An arginine on a loop of the target, an XRE family transcriptional regulator from Eubacteriales, stood out at the binding site: two glutamates and a tyrosine of the starting 94-residue minibinder converged on it. Beside it lay an aromatic patch bordered by acidic residues. All structures and binding outcomes described here were computed, not measured.

Target sequence: MAFYEKISDYIEQNGIKQTFIADKCGWTKQKLYNLLHGRNRISVEDYEAICEALSVPFDFFCTKKTKTTSGS

Starting binder: SRAMLRELRRRIRELRRRARTPRLKRQAREMMRNLRRIERLLEGFLAMPAAVLAFAITELENGLERGEAEQAAPYVERGLRRVEREIRRARAAQ

Backbone model:
């Protein structure tokens, strides 16, 4: 799944308003809408801002998350 | 962190093998060079902005899976440059 799909699913499932996220990111509603519908690709800066607005770890939507170091 | 670097290296090699245009082959080579610079810088710190590296891995994986490698490549590169800048800033500030 692409980032915009994972993020869209998360906010919908948790009843989070897009306006809340846009306000916390300092963005227009249109900018966030375009990102969450895949019209514009999400940059690393956009991704970080979204994770901050949602109060989740920055690796929350990534396919590989490190819960503990494997010791290598 | 090192596991994430090994995974990213593997995915960049896959991108290079599957690239169908000279432009994408060049982008893949640049990504590998950037990754090697990052690896050398990290030998002295043991720590890494894991979220930024994880972003780059995820973006590359999604690009390859969706046939969007060309569109994803500049975003992957931007992520890798961000990791490098963060590390260089920390080293220079000592």
């Amino acid at each position: 799944m692409a980032f915009y799909e994972k993020i869209s699913d998360y906010i919908e499932q948790n009843g989070i308003k897009q306006t809340f996220i846009a306000d916390k990111c300092g963005w227009t509603k249109q900018k966030l809408y375009n990102l969450l519908h895949g019209r514009n690709r999400i940059s690393v800066e956009d991704y970080e801002a979204i994770c901050e607005a949602l109060s989740v770890p920055f690796d929350f939507f990534c396919t590989k998350k490190t819960k503990t170091t494997s010791g290598s | 962190s090192r596991a994430m670097l090994r995974e990213l290296r593997r995915r960049i090699r896959e991108l290079r093998r599957r690239a169908r245009t000279p432009r994408l082959k060049r982008q893949a080579r640049e990504m590998m060079r950037n990754l090697r610079r990052i690896e050398r810088l990290l030998e002295g710190f043991l720590a890494m902005p894991a979220a930024v590296l994880a972003f780059a891995i995820t973006e590359l994986e999604n690009g390859l899976e969706r046939g969007e490698a060309e569109q994803a490549a500049p975003y992957v590169e931007r992520g890798l440059r961000r990791v490098e800048r963060e590390i260089r800033r920390a080293r220079a500030a000592q």

The binder met the target with helices 3 and 4. Each mutant was made from, and compared with, the best design so far, termed the baseline.

## Mutant 1

Binder arginine 2 was changed to glutamine, glutamate 59 to tyrosine and glutamine 71 to tryptophan. Glu59, on helix 3, had formed a salt bridge with target Arg41, which Gln71 only grazed; Arg2 had no stable contact. Swapped into the baseline, these edits impaired predicted binding. No reliable complex emerged. Loss of the charge pair was a plausible cause, though no edit was isolated.

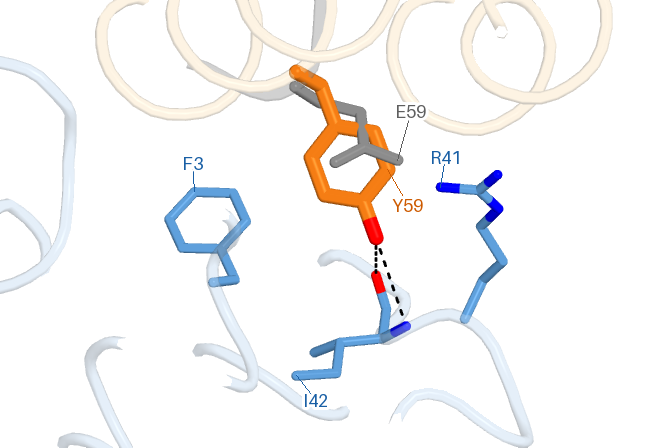
Glutamate 59 to tyrosine, with the old side chain gray, the new one orange, and target Phe3, Arg41 and Ile42 blue. These views use one predicted model apiece and draw its polar contacts as dashes; the description keeps to bonds found in a majority of the models.

## Mutant 2

Alanine 51 was changed to isoleucine, glutamate 68 to aspartate and alanine 72 to tryptophan. Ala51 had rested against target Phe58, while Glu68 paired with target Arg41 and Ala72 brushed it. The combination made for a worse predicted binder. Its placement was uncertain, but the larger residues may have crowded the interface, or the shorter acid fallen short of the arginine.

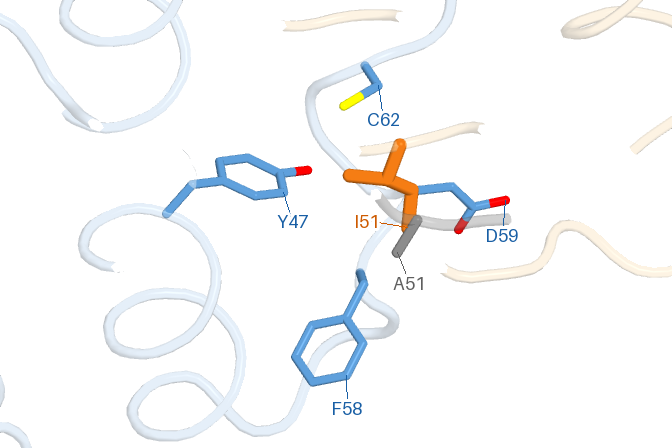
Alanine 51 to isoleucine, with target Tyr47, Phe58, Asp59 and Cys62.

## Mutant 3

Valine 52 was changed to aspartate, phenylalanine 55 to alanine and arginine 82 to glutamate. Phe55 had nestled among target Phe3, Ser43, Val44 and Tyr47, Val52 had grazed target Val44, and Arg82 had paired with target Glu48. For modelled binding, the edits were detrimental. No pose was dependable; an emptied hydrophobic patch and repulsion between acids were both possible causes.

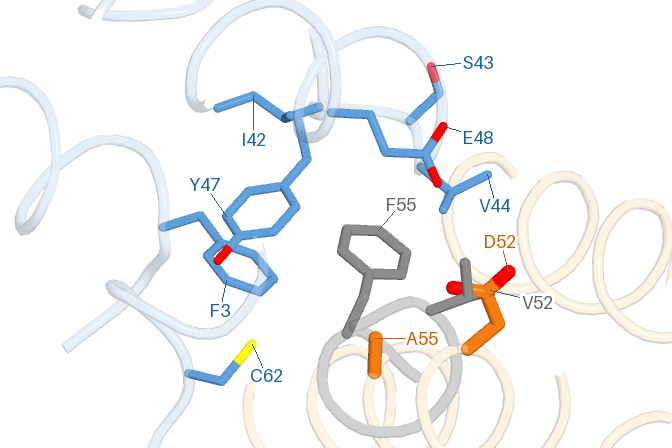
Phenylalanine 55 to alanine and valine 52 to aspartate, laid onto the earlier pose near target Phe3, Val44 and Tyr47.

## Mutant 4

Alanine 3 to leucine and alanine 54 to lysine accompanied phenylalanine 55 to alanine. Ala3 had no lasting contact, Ala54 had lain against target Cys62, and Phe55 had occupied the aromatic patch. The predicted consequence was weakened binding. The complex was poorly defined. Removal of the ring was again a suspect, as was a long, charged lysine at a packed position.

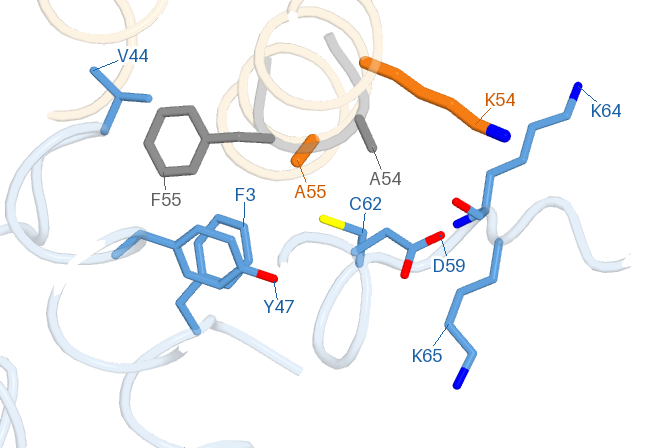
Phenylalanine 55 to alanine and alanine 54 to lysine, laid onto the earlier pose near target Phe3, Tyr47, Cys62 and Lys64.

## Mutant 5

Arginine 82 to leucine replaced the helix 4 partner of target Glu48. The mutant was expected to be a worse binder. It could not be placed reliably, suggesting that the salt bridge helped secure the helix as a nonpolar side chain could not.

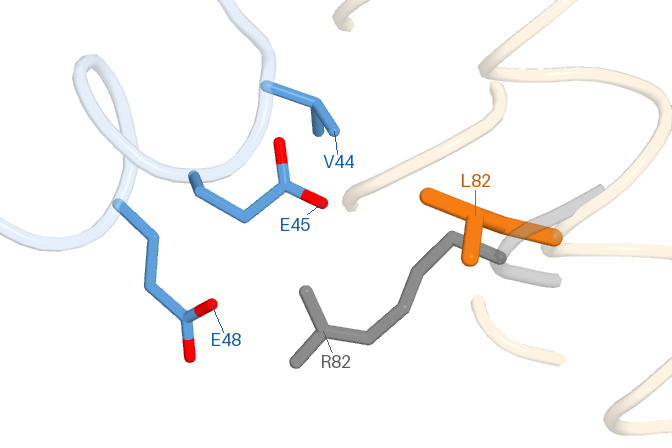
Arginine 82 to leucine, with target Val44, Glu45 and Glu48.

## Mutant 6

Asparagine 62 to aspartate altered a helix 3 residue hydrogen-bonded to the backbone of target Met1. Introducing it brought no appreciable shift in predicted binding. Asp62 instead leaned on target Ala2 and formed a salt bridge with target Arg41, perhaps offsetting the lost bond.

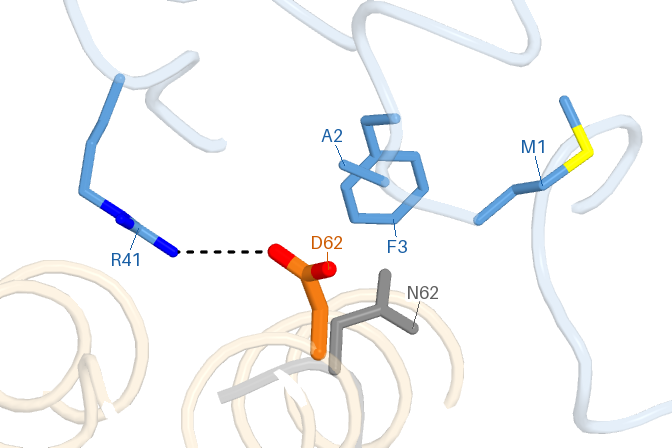
Asparagine 62 to aspartate, with target Met1, Ala2, Phe3 and Arg41.

## Mutant 7

Phenylalanine 55 to valine changed only the residue seated among target Phe3, Ser43, Val44 and Tyr47. Placed in the baseline, it impaired computed binding. No convincing pose remained. Valine, although hydrophobic, was probably too short to span the patch.

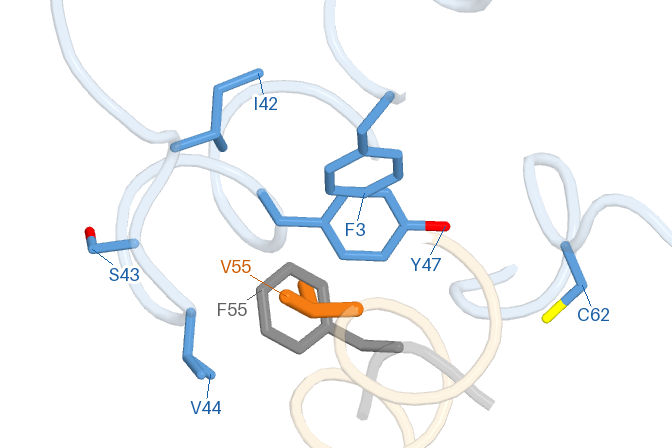
Phenylalanine 55 to valine, with target Phe3, Ser43, Val44 and Tyr47.

## Mutant 8

Alanine 3 to glutamate added a charge at a helix 1 position lacking stable target contact. It made for an essentially unchanged predicted binder. Glu3 found no lasting partner either, which likely explained the tolerance.

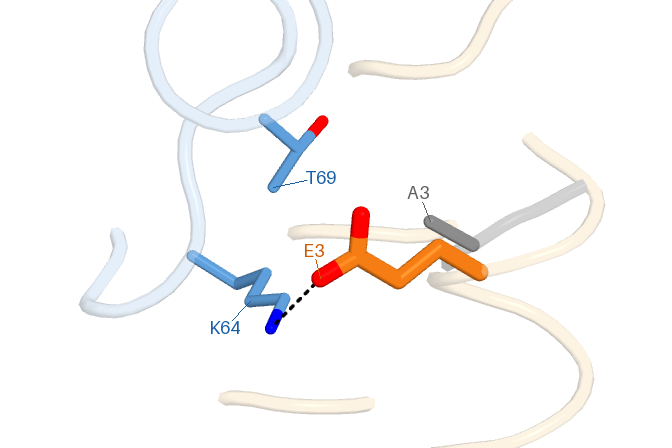
Alanine 3 to glutamate, with target Lys64 and Thr69.

## Mutant 9

Phenylalanine 55 to tryptophan enlarged the ring facing target Phe3, Ser43, Val44 and Tyr47. For predicted binding the edit was beneficial, and this mutant became the baseline. Trp55 kept those contacts and also reached target Phe58, against which binder Met48 now settled. Together with the valine result, this suggested that the patch rewarded a broad aromatic surface.

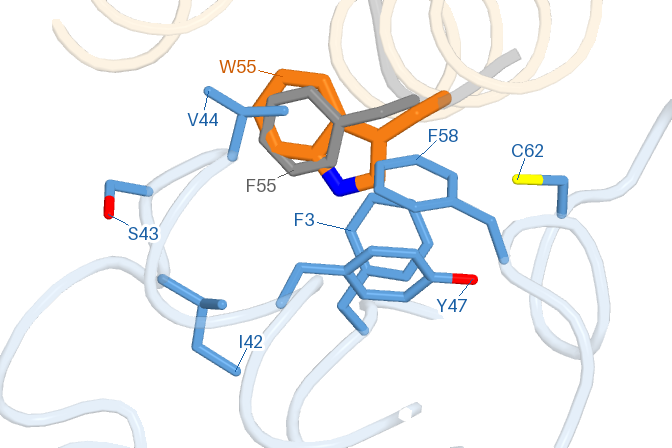
Phenylalanine 55 to tryptophan, with target Phe3, Val44, Tyr47 and Phe58.

## Mutant 10

Alanine 69 to glycine removed a helix 4 methyl group that had no persistent target contact. The computed consequence was preserved binding, and the baseline was retained. Gly69 likewise stayed unengaged. A salt bridge appeared elsewhere, between binder Glu7 and target Lys65, without evident benefit.

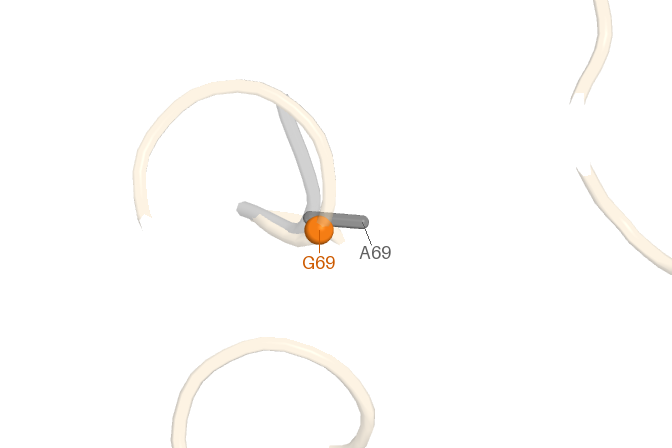
Alanine 69 to glycine, with no target residue near enough to draw.

## Mutant 11

In helix 3, alanine 50 was changed to phenylalanine, isoleucine 57 to serine and glutamate 59 to proline. Ala50 had grazed target Thr66, Ile57 had no stable target partner, and Glu59 had paired with target Arg41. The prediction was a far worse binder. No reliable complex formed. Proline may have distorted the helix while removing the salt bridge, although the other edits could have contributed.

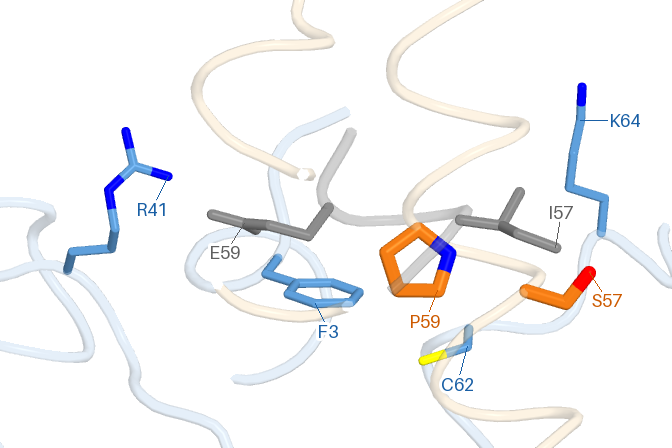
Glutamate 59 to proline and isoleucine 57 to serine, with target Phe3, Arg41, Cys62 and Lys64.

## Mutant 12

Arginine 66 to glycine replaced a helix 3 residue that lay against target Ala2 and paired with target Glu5. Introducing it produced a decline in modelled binding. Gly66 held neither contact, which probably accounted for the result, perhaps along with glycine's tendency to loosen helices.

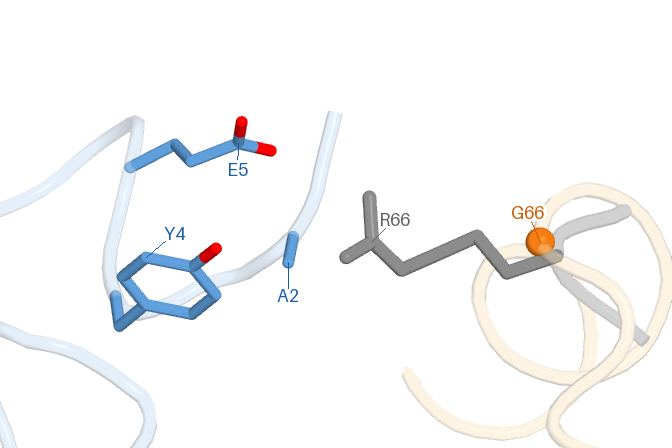
Arginine 66 to glycine, with target Ala2, Tyr4 and Glu5.

## Mutant 13

Glutamine 71 to glutamate put an acid where helix 4 brushed target Arg41. Swapped into the baseline, it did not noticeably alter predicted binding. Glu71 still only skimmed the arginine, so a nearby opposite charge was apparently insufficient to form a salt bridge.

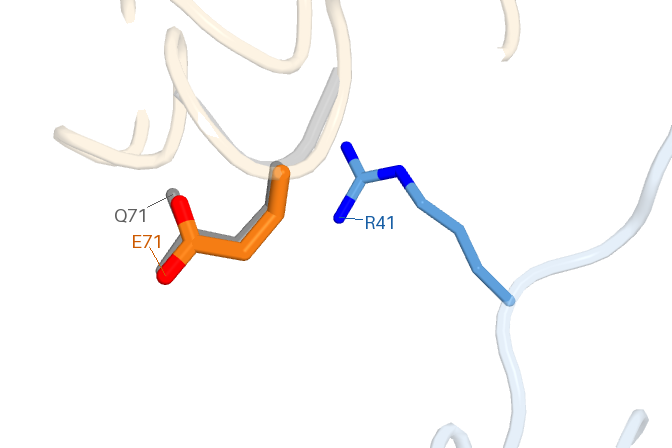
Glutamine 71 to glutamate, with target Arg41.

## Mutant 14

Methionine 4 was changed to arginine, glutamine 27 to isoleucine and alanine 69 to glycine. Met4, on helix 1, had grazed target Thr66; the others had no lasting target contact. These edits made for a far better predicted binder, and all three entered the baseline.

Arg4 formed a salt bridge with target Asp59, which binder Ala51 now also touched. Binder Arg11 hydrogen-bonded to the backbone of target Cys62 and lay against target Lys64. Meanwhile, binder Ala54 left target Cys62, and binder Thr58 lost its hydrogen bond to the backbone of target Thr63. Recruitment of helix 1 seemed the likeliest explanation, especially as Gly69 alone had been neutral, but the effects of Arg4 and Ile27 were not separated.

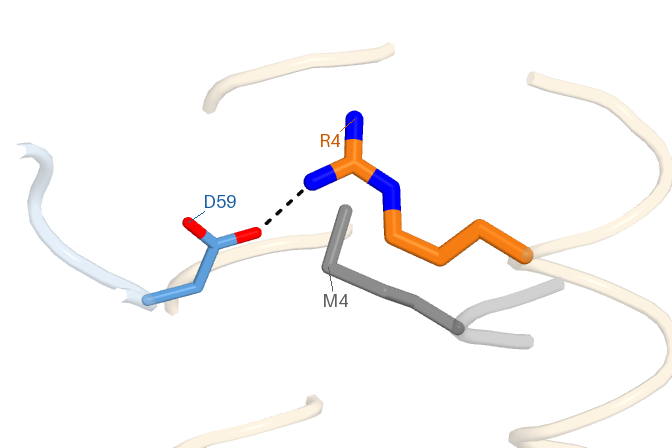
Methionine 4 to arginine beside target Asp59, with the old binder laid onto the new pose.

## Mutant 15

Arginine 4 was changed to isoleucine, alanine 51 to valine and glutamate 65 to tyrosine. Arg4 had paired with target Asp59, Ala51 had rested on target Phe58 and Asp59, and Glu65 had brushed target Met1. For computed binding, the edits were strongly detrimental. Ile4 and Tyr65 made no stable contact, Val51 met target Tyr47 instead, and binder Arg11 no longer lay against target Lys64. The lost salt bridge and added bulk at position 51 may both have unsettled the interface.

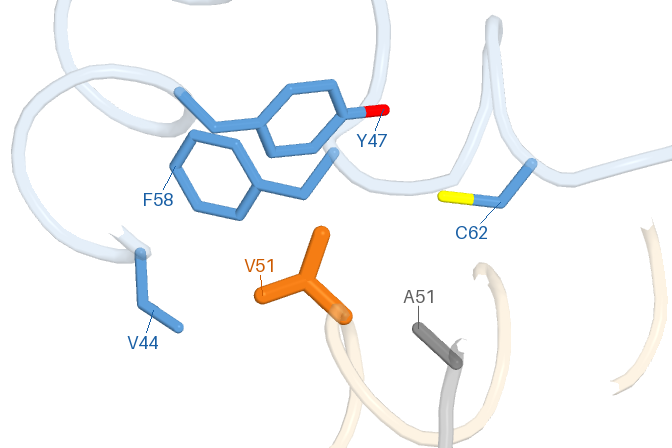
Alanine 51 to valine near target Val44, Tyr47, Phe58 and Cys62, with the old binder laid onto the new pose.

## Mutant 16

Glycine 79 to tyrosine added a ring where helix 4 lightly touched target Val44. The predicted consequence was greatly weakened binding. No dependable pose was found, possibly because the helix approached too closely there to admit a large side chain.

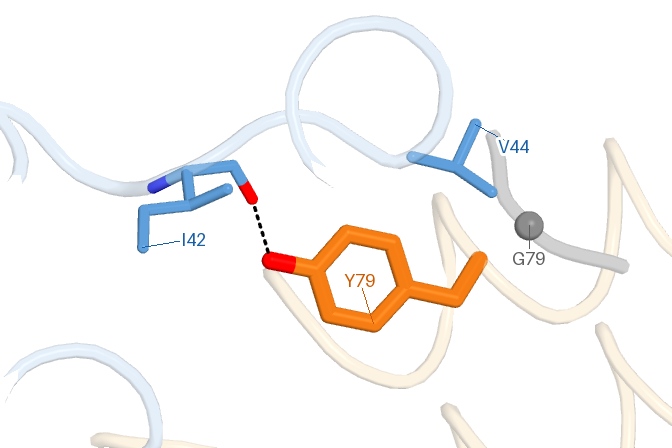
Glycine 79 to tyrosine, with target Ile42 and Val44.

## The final design and the target's preferences

Mutant 14 was the best design overall, with a confidently modelled interface and far better predicted binding than the start. It carried methionine 4 to arginine, glutamine 27 to isoleucine, phenylalanine 55 to tryptophan and alanine 69 to glycine.

Final binder: SRARLRELRRRIRELRRRARTPRLKRIAREMMRNLRRIERLLEGFLAMPAAVLAWAITELENGLERGEGEQAAPYVERGLRRVEREIRRARAAQ

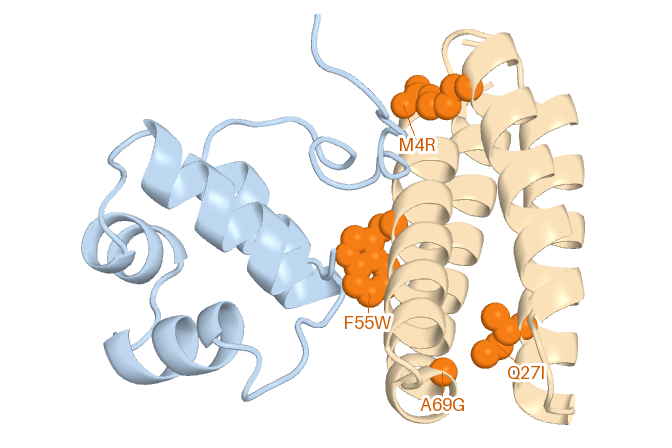
The final complex, with the target pale blue, the binder pale orange and side chains differing from the start as orange spheres.

The predictions favored a large aromatic residue at binder position 55, where tryptophan covered target Phe3, Ser43, Val44, Tyr47, Phe58 and Cys62. Binder Met48, Ala51, Val52, Thr58 and Tyr75 supplied the surrounding packing.

Around this core, they favored complementary charges: binder arginines at 4, 66 and 82 facing target Asp59, Glu5 and Glu48, and binder glutamates at 59 and 68 facing target Arg41. Single edits supported the roles of Arg66 and Arg82, whereas evidence for the others came from combinations. Acids added at binder positions 3, 62 and 71 were tolerated without gain.

The predictions disfavored a small side chain at binder position 55, removal of these salt bridges and tyrosine in place of Gly79. Less directly, they also argued against enlarging Ala51 or placing proline within helix 3.